Client: I'm looking at a site that is greasy and aromatic in the middle, with W41, F75, F101 and M112 all exposed, but ringed by charges of both signs, such as D74, E111 and K144. A binder has to cover the first without mishandling the second. The target is BH0695 protein, and the binder is a 67-residue minibinder.
Target sequence: MANSMIFKAEGNQLIAERVFDAPRELVFKMFTEAEHLKNWWGPRGWDLTVCNIDFRPGGSWHFCMKCVDENQGDFYGYESWGKALYREIVDGEKIVYVDYFSDSEGNLSEEMPAAEITLTFIDLGGKTKIVNQVEYPSAEELQKGLDMGMEQGFTETWDRLVEYLQDIQ
Starting binder: GLSEEELEEASREVIELLREIFGPFFNIFLAHMAQNPEGIEKLARETGMTPEDVKEALKFVMRRFSR

Computed backbone of the complex, before any changes:
């Protein structure tokens, strides 16, 4: 129940929802500080090795995920760099940002796509629902991403958040 | 294996396909897809490359941004 996840397309919008067993203020905090993000962000086998965050409207989050799983031999030690640009923050309730691929110097990639993400944090009386909404240019483009297996990496990342919340409470 | 010139062309093809399908959690998805055999095989079919050449193209892309 608390670990149930919804991951679905509604037209050109990707909707991911999950209930977490933690108060809203704590769940929200997990997205705002490097100290926390470094412990849960990323699919299994990838850890956040760089996390430079200025959490405010107009601020940014520049990060690196590095493959630390030796069993993934082809990609062990490889890095994936990203940068989020924060557009709107409603404290404890909502984060809107644009997610970009970047290089290690923080330059945004013109070659890779960007997406605007809306995270909404809903108080459920000691538990928290996160609703993640993304608008794609079309339903067809969204479906192509779903077909390439985006759900599993996303699910693994939120599973790590569940585990981290359990560890710190 | 691919020559350097062939890797550059392959990486452009992979990037162009990825531009059509990437949205949120782009870095998470790229990282997960890199280790996902089904995703690799799908990219191979879409680009006309072998799965091994797709992996090398993805590694080339990742190295470009790690400088």

Consultant: One caution applies throughout. Both the structures and the verdicts are computed, not measured: a structure prediction model poses each variant, and its ratings of the interfaces are compared. Whether any of these designs really binds is unknown.

Client: Then take the binder's last residue. R67 sits in the tail after helix 4, where its backbone hydrogen-bonds to the target's S104. What does R67Q do?

Consultant: It is predicted to be harmless, with no real gain or loss, so the starting design remains the running best. Q67 keeps the same backbone bond to S104. The arginine side chain has no listed contact of its own, which probably explains why replacing it matters so little.

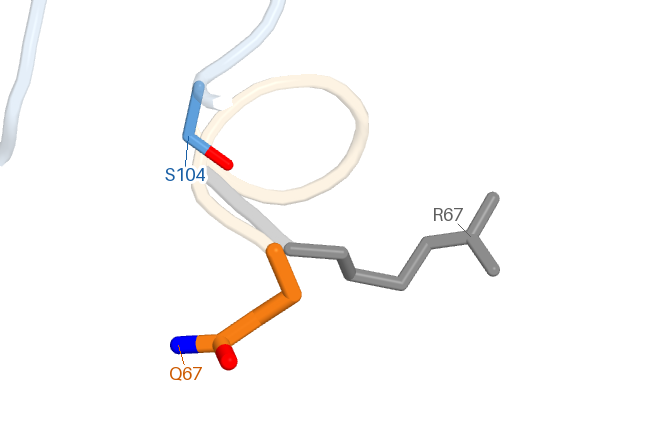
Close-up of R67Q near the target's S104, with the old side chain in gray, the new one in orange and the target in blue. The close-ups each come from a single predicted structure, whose polar contacts are dashed; only those that persist from model to model count as bonds in the text.

Client: The next step is G23P, in the loop after helix 1. G23 offers only a backbone hydrogen bond to the target's Y136.

Consultant: This change is predicted to improve binding, and G23P joins the running best. P23 gives up that bond but lies against the target's P113. Its neighbor F22 now makes the backbone bond to Y136 and also reaches A114 and A115, while R19 loses M112. A likely reason is that proline brings an apolar surface that glycine lacks.

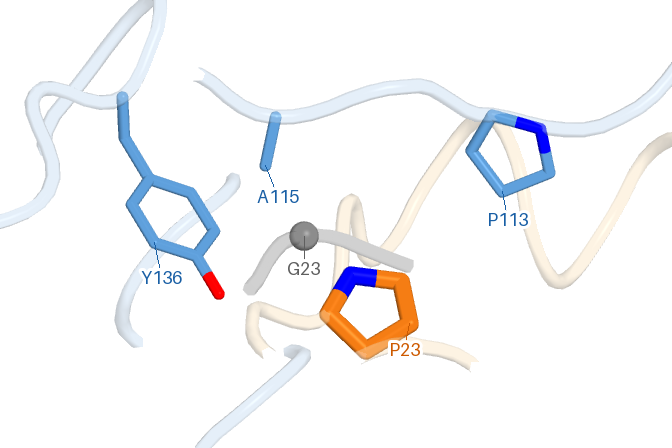
Close-up of G23P beside the target's P113, A115 and Y136.

Client: Now three changes at once: I28V, L30K and S66H. On helix 2, I28 nestles among the target's W41, P43, G153 and T157, and L30 rests on F101. On helix 4, S66 hydrogen-bonds to E79.

Consultant: Together they are predicted to destabilize the complex severely, and the running best stands. The model gives no trustworthy placement for V28, K30 or H66, so there are no new contacts to read. Putting a charged lysine where leucine met F101 is a plausible part of the trouble, but the three changes can't be separated.

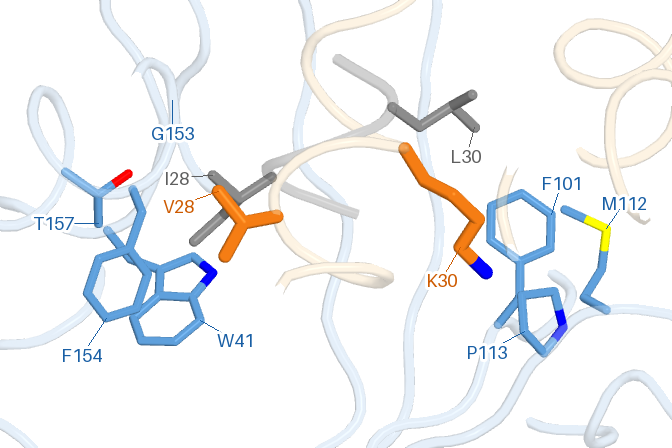
Close-up of I28V and L30K, laid onto the earlier design's pose, near the target's W41, F101, M112 and T157.

Client: Next is another trio: F25Y, N27S and H32F. F25, in the loop, touches the target's W41, I117, N132 and F154, and its backbone bonds to D99. N27 touches F63 and F101, and its side chain bonds to S80 and to the backbone of W81. H32 lies on P43, Q152 and G153.

Consultant: Predicted affinity is higher, and all three are carried forward. Y25 keeps every contact F25 had and adds hydrogen bonds to Y97 and N132. S27 keeps its packing but bonds to S80 through its backbone instead. F32 holds its old contacts and reaches E156. Tyrosine probably suits a pocket that is both aromatic and polar, though the gain belongs to the trio, not to any one change.

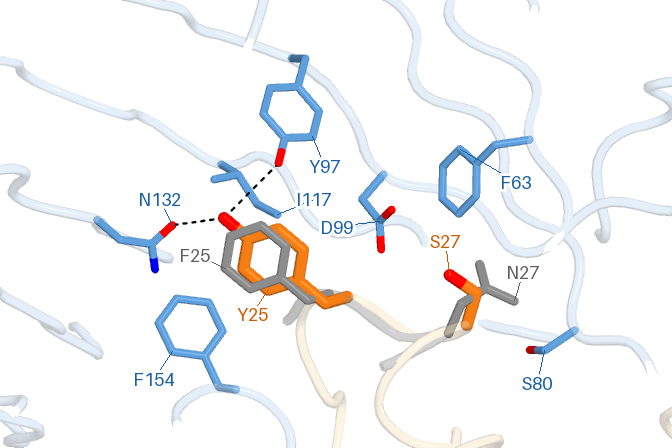
Close-up of F25Y and N27S among the target's F63, S80, Y97, D99 and N132.

Client: What about P23N with K59E? P23 now makes only light contact with the target's Y136 and M150. K59, on helix 4, forms a salt bridge with D74 and lies along F75 and Y78.

Consultant: The pair is predicted to be very harmful, so neither is kept. N23 touches M150, while F22 loses A114 and P24 loses L14 and M150. E59 still lies on F75 and Y78, but its negative charge now sits close to D74's. Swapping attraction for repulsion there is a likely contributor, although P23N may share the blame.

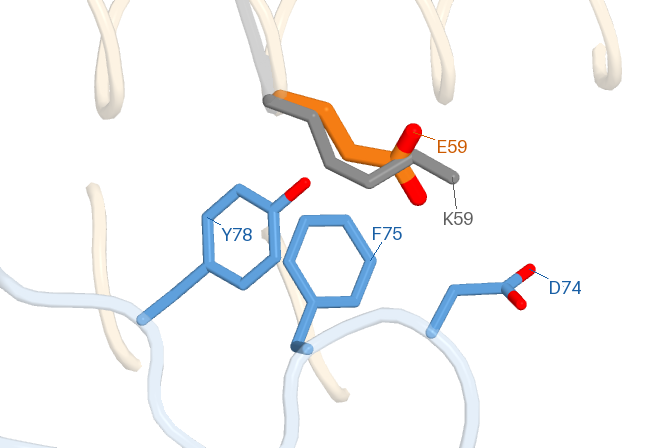
Close-up of K59E facing the target's D74, F75 and Y78.

Client: And F29H with R63I? F29, on helix 2, rests on the target's M150. R63, on helix 4, hydrogen-bonds to Y78 and lies against it.

Consultant: Binding is predicted to be badly impaired, and the running best is unchanged. Neither new side chain can be placed reliably. Isoleucine cannot form R63's hydrogen bond, and histidine is more polar than phenylalanine, so either could hurt. Nothing here tells them apart.

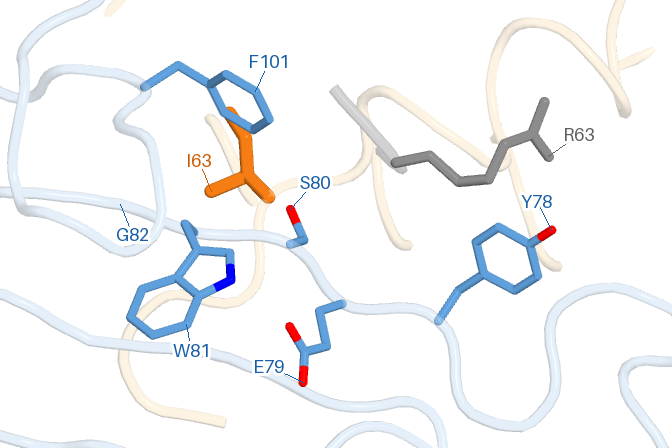
Close-up of R63I, laid onto the earlier design's pose, near the target's Y78, E79 and W81.

Client: Consider I21V, A34L and N36K. I21, on helix 1, touches the target's K144 and M148; A34, on helix 2, touches F75; N36, in the loop after it, has no steady contact.

Consultant: This set is predicted to destabilize the complex strongly, and it is dropped. V21 keeps both contacts, L34 adds W46 to F75, and K36 only grazes E156. Elsewhere, Q35 loses its hydrogen bond to Q72, S27 loses F63 and L58 loses F75. Perhaps the bulkier L34 disturbs its surroundings, but that is a guess about one change of three.

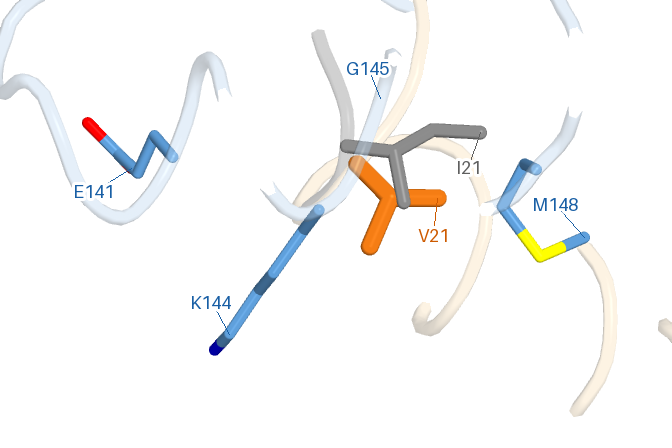
Close-up of I21V by the target's K144 and M148.

Client: Here is a small one by itself, A31S. A31, on helix 2, sits against the target's P43 and W46.

Consultant: Small as it is, it is predicted to be very harmful, and A31 stays. S31 touches the same two residues. Farther off, E20 loses its salt bridge with K144, F22 its backbone bond to Y136, and P24 its contact with L14. A polar hydroxyl may be unwelcome against proline and tryptophan, but the local contacts don't account for so large a drop.

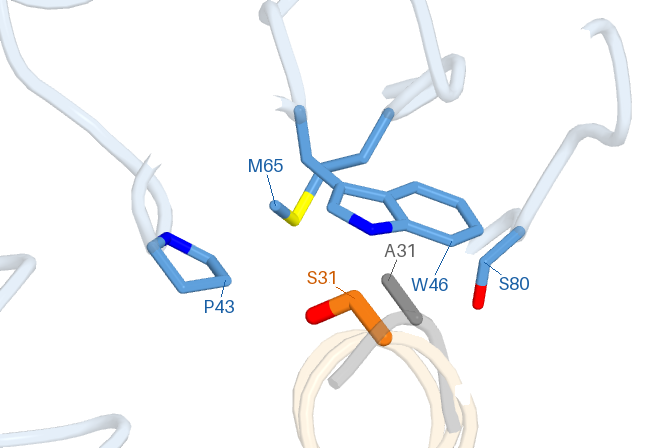
Close-up of A31S against the target's P43 and W46.

Client: Now F26H and R64M together. F26, at the start of helix 2, lies on the target's F101 and P113, with a backbone bond to D99. R64, on helix 4, forms a salt bridge with E111.

Consultant: Predicted affinity is far lower, and the running best holds. H26 turns to D99, touching it and hydrogen-bonding through its side chain, and leaves F101 and P113. M64 has no steady contact. The pair trades away both apolar cover and a charge match, which fits the result without showing which loss weighs more.

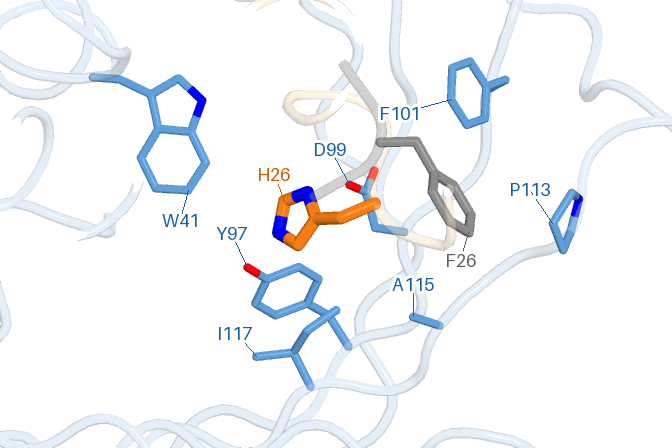
Close-up of F26H near the target's D99, F101 and P113.

Client: Next come E20R and Y25W. E20, on helix 1, has a salt bridge with the target's K144. Y25 touches W41, I117, N132 and F154, and bonds to Y97, N132 and D99.

Consultant: Again the complex is predicted to be much less stable, and both are rejected. R20 merely brushes E141, and W25 has no steady contact at all. F22 also loses P113, A114 and its backbone bond to Y136. Tryptophan is larger than tyrosine and may not fit the pocket, while R20 puts a positive charge where E20 had paired with lysine. The two effects remain tangled.

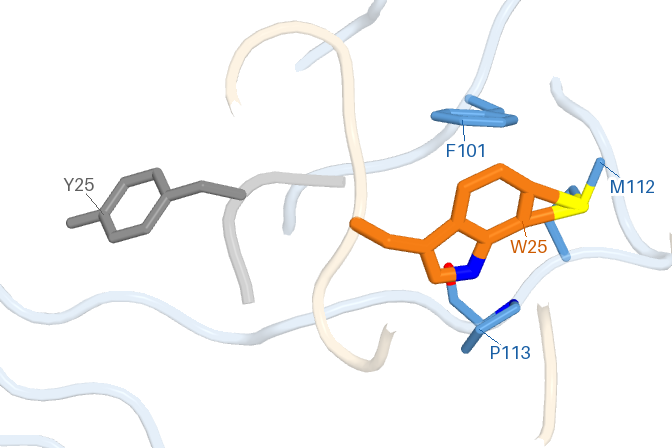
Close-up of Y25W, with the old binder laid onto the new pose, near the target's F101, M112 and P113.

Client: F65L comes alone. F65, near the end of helix 4, covers the target's F101, S102, D103 and S109, and its backbone bonds to S104.

Consultant: It is predicted to impair binding greatly, so F65 remains. L65 keeps F101 and gains M112, but loses the other three packing contacts and the backbone bond. F22 also lets go of P113 and A114. Leucine is smaller and not aromatic, so it probably covers this patch less well.

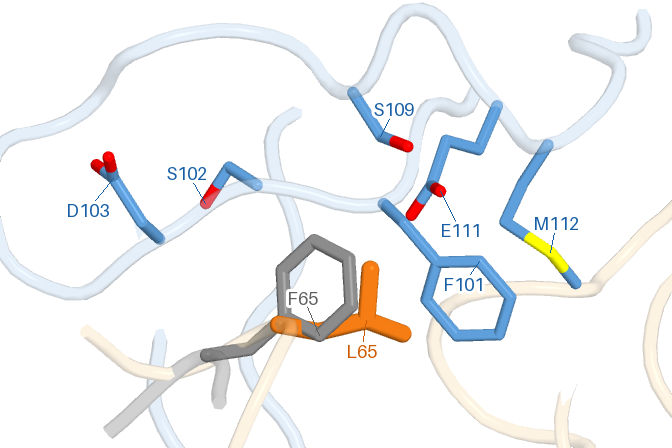
Close-up of F65L near the target's F101, D103, S109 and M112.

Client: Does F65L fare differently alongside F29M and S66L? F29 rests on the target's M150, and S66 hydrogen-bonds to E79.

Consultant: No, this trio too is predicted to be very harmful, and the running best is untouched. L65 retains only F101. M29 makes faint contact with G145, M148 and M150, and L66 moves onto W81, with no hydrogen bond to E79. The loss around position 65 echoes the previous step, but the shares of the other two changes are unknown.

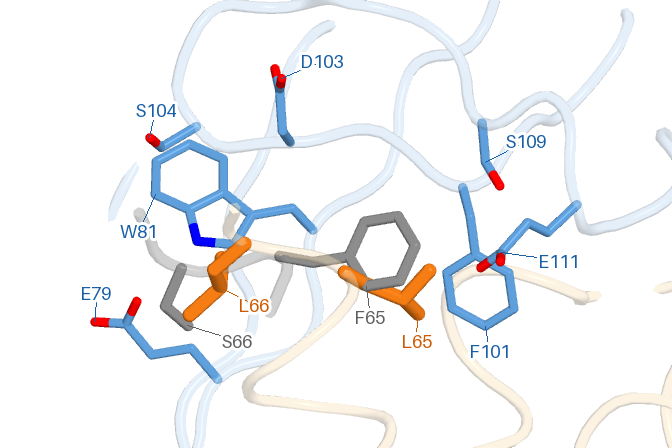
Close-up of F65L and S66L near the target's E79, W81, F101 and S104.

Client: Then R19S with L58I. R19, on helix 1, touches the target's E111 and P113, and its side chain bonds to the backbone of E111. L58, on helix 4, lies on F75.

Consultant: The two are predicted to be neutral overall, and the running best doesn't move. S19 keeps only P113, while I58 still covers F75. Leucine and isoleucine are alike in size and greasiness, which may be why that swap is tolerated. R19's contacts look dispensable, unless one change is masking the other.

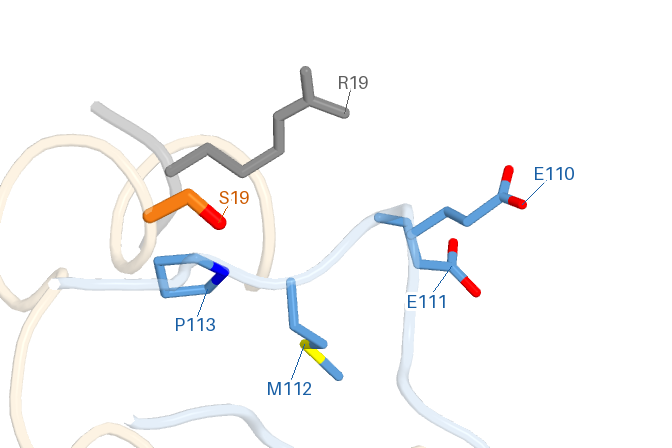
Close-up of R19S near the target's E111 and P113.

Client: What of G39L and V61I? G39, on helix 3, has no steady target contact, and V61, on helix 4, only skims F101 and M112.

Consultant: This pair is predicted to stabilize the complex, and both enter the running best. L39 lightly meets M148 and G149, and I61 still skims M112. F65 gains M112, yet Y25 loses its bond to Y97, S27 loses F63 and P24 loses L14. The contacts don't explain the gain, nor say which change brings it.

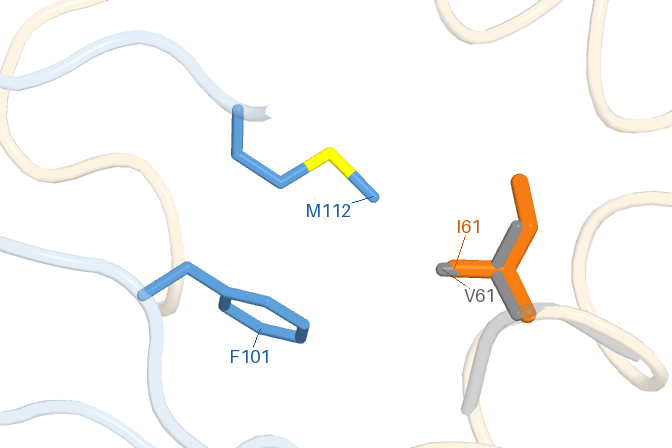
Close-up of V61I near the target's F101 and M112.

Client: On that design, try I21M, F29A and Q35E. I21 touches the target's K144 and M148, and F29 touches M150. Q35, on helix 2, bonds to W46, Q72 and the backbone of R44.

Consultant: Predicted affinity is lower, and none is adopted. M21 keeps M148 but not K144, and A29 shifts to F101. E35 still touches Q72 but loses all of Q35's hydrogen bonds and brings a negative charge near E156. That repulsion may contribute, as may the loss of F29's bulk.

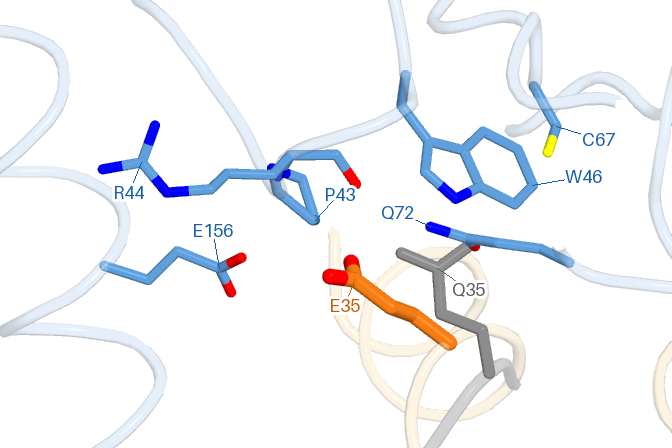
Close-up of Q35E among the target's R44, W46, Q72 and E156.

Client: I61K comes by itself. I61 just skims the target's M112, and acidic E111 is close by. Does a positive charge help?

Consultant: It is predicted to be very harmful, and I61 stays. K61 does form a salt bridge with E111 and lies on M112, but R64 loses its own bridge to E111. K59 also loses D74, and M62 loses W46. It looks as though one charge pair replaces another, at the cost of an apolar side chain.

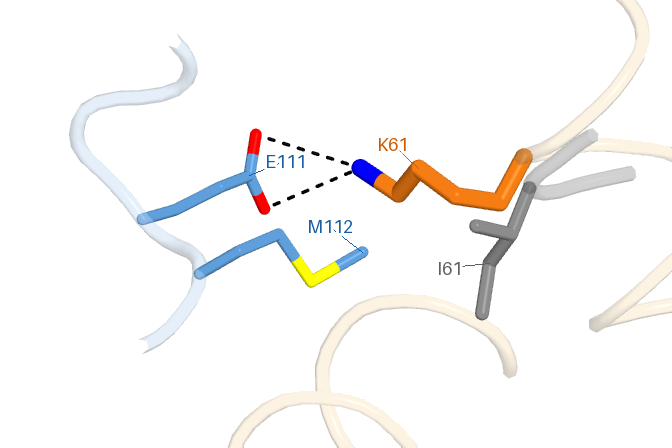
Close-up of I61K reaching the target's E111 and M112.

Client: And F26H with F65M? F26 lies on the target's F101, M112 and P113, with a backbone bond to D99. F65 covers F101, D103, S109 and M112, with its backbone bonded to S104.

Consultant: The pair is predicted to destabilize the complex, so both phenylalanines stay. H26 touches D99, Y100 and F101 and bonds to the backbones of the last two. M65 keeps the S104 bond and F101, and adds S80 and W81, but leaves D103, S109 and M112. The new polar bonds apparently don't make up for the aromatic cover lost at two positions.

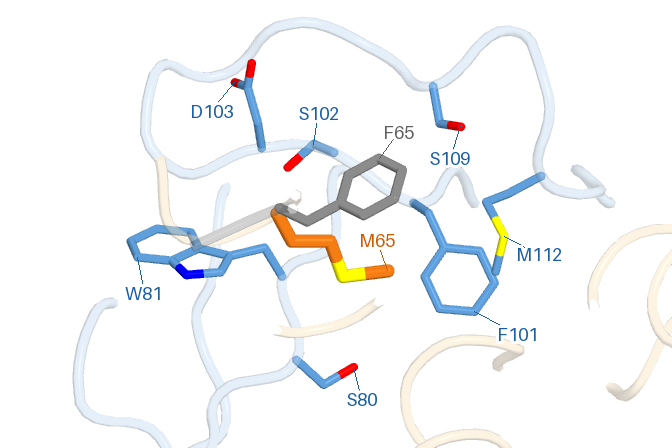
Close-up of F65M near the target's S80, W81, F101, D103 and M112.

Client: So which design finishes on top?

Consultant: The one carrying G23P, F25Y, N27S, H32F, G39L and V61I. Its predicted affinity is far higher than the starting design's.
Best design: GLSEEELEEASREVIELLREIFPPYFSIFLAFMAQNPELIEKLARETGMTPEDVKEALKFIMRRFSR

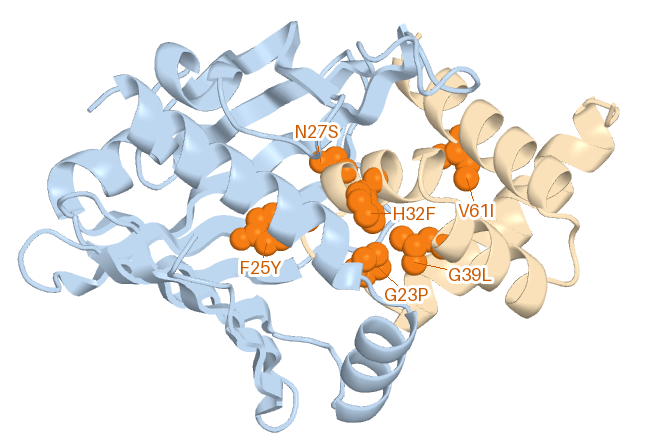
The whole final complex, with the target in pale blue, the binder in pale orange and the side chains that differ from the start as orange spheres.

Client: What does this target want from a binder?

Consultant: The predictions favor aromatic side chains over the central patch. F65 belongs on F101 and M112: leucine alone is much worse there, and methionine fails in company. F26 is best left as phenylalanine, since histidine loses in both pairs that include it. Y25 suits the pocket of W41, I117, N132 and F154, where it can also hydrogen-bond. F29 looks worth keeping over M150, though its replacements are never tested alone.

Client: And the smaller or polar positions?

Consultant: Keep A31 small and apolar against P43 and W46, because even serine is predicted to hurt. Keep position 61 apolar, because lysine costs more than its salt bridge returns. P23 is favored over glycine in the loop, and Q35 seems best left neutral, with its hydrogen bonds to W46, Q72 and the backbone of R44.

Client: What about the charged rim?

Consultant: Match it: K55 and K59 face D74, E20 faces K144 and R64 faces E111. Avoid like charges at these points, though the reversals at 20 and 59 are only seen alongside other changes. There is more freedom at R67, and probably at R19 and L58. The benefit of G39L with V61I is best treated as a predicted result still without an explanation.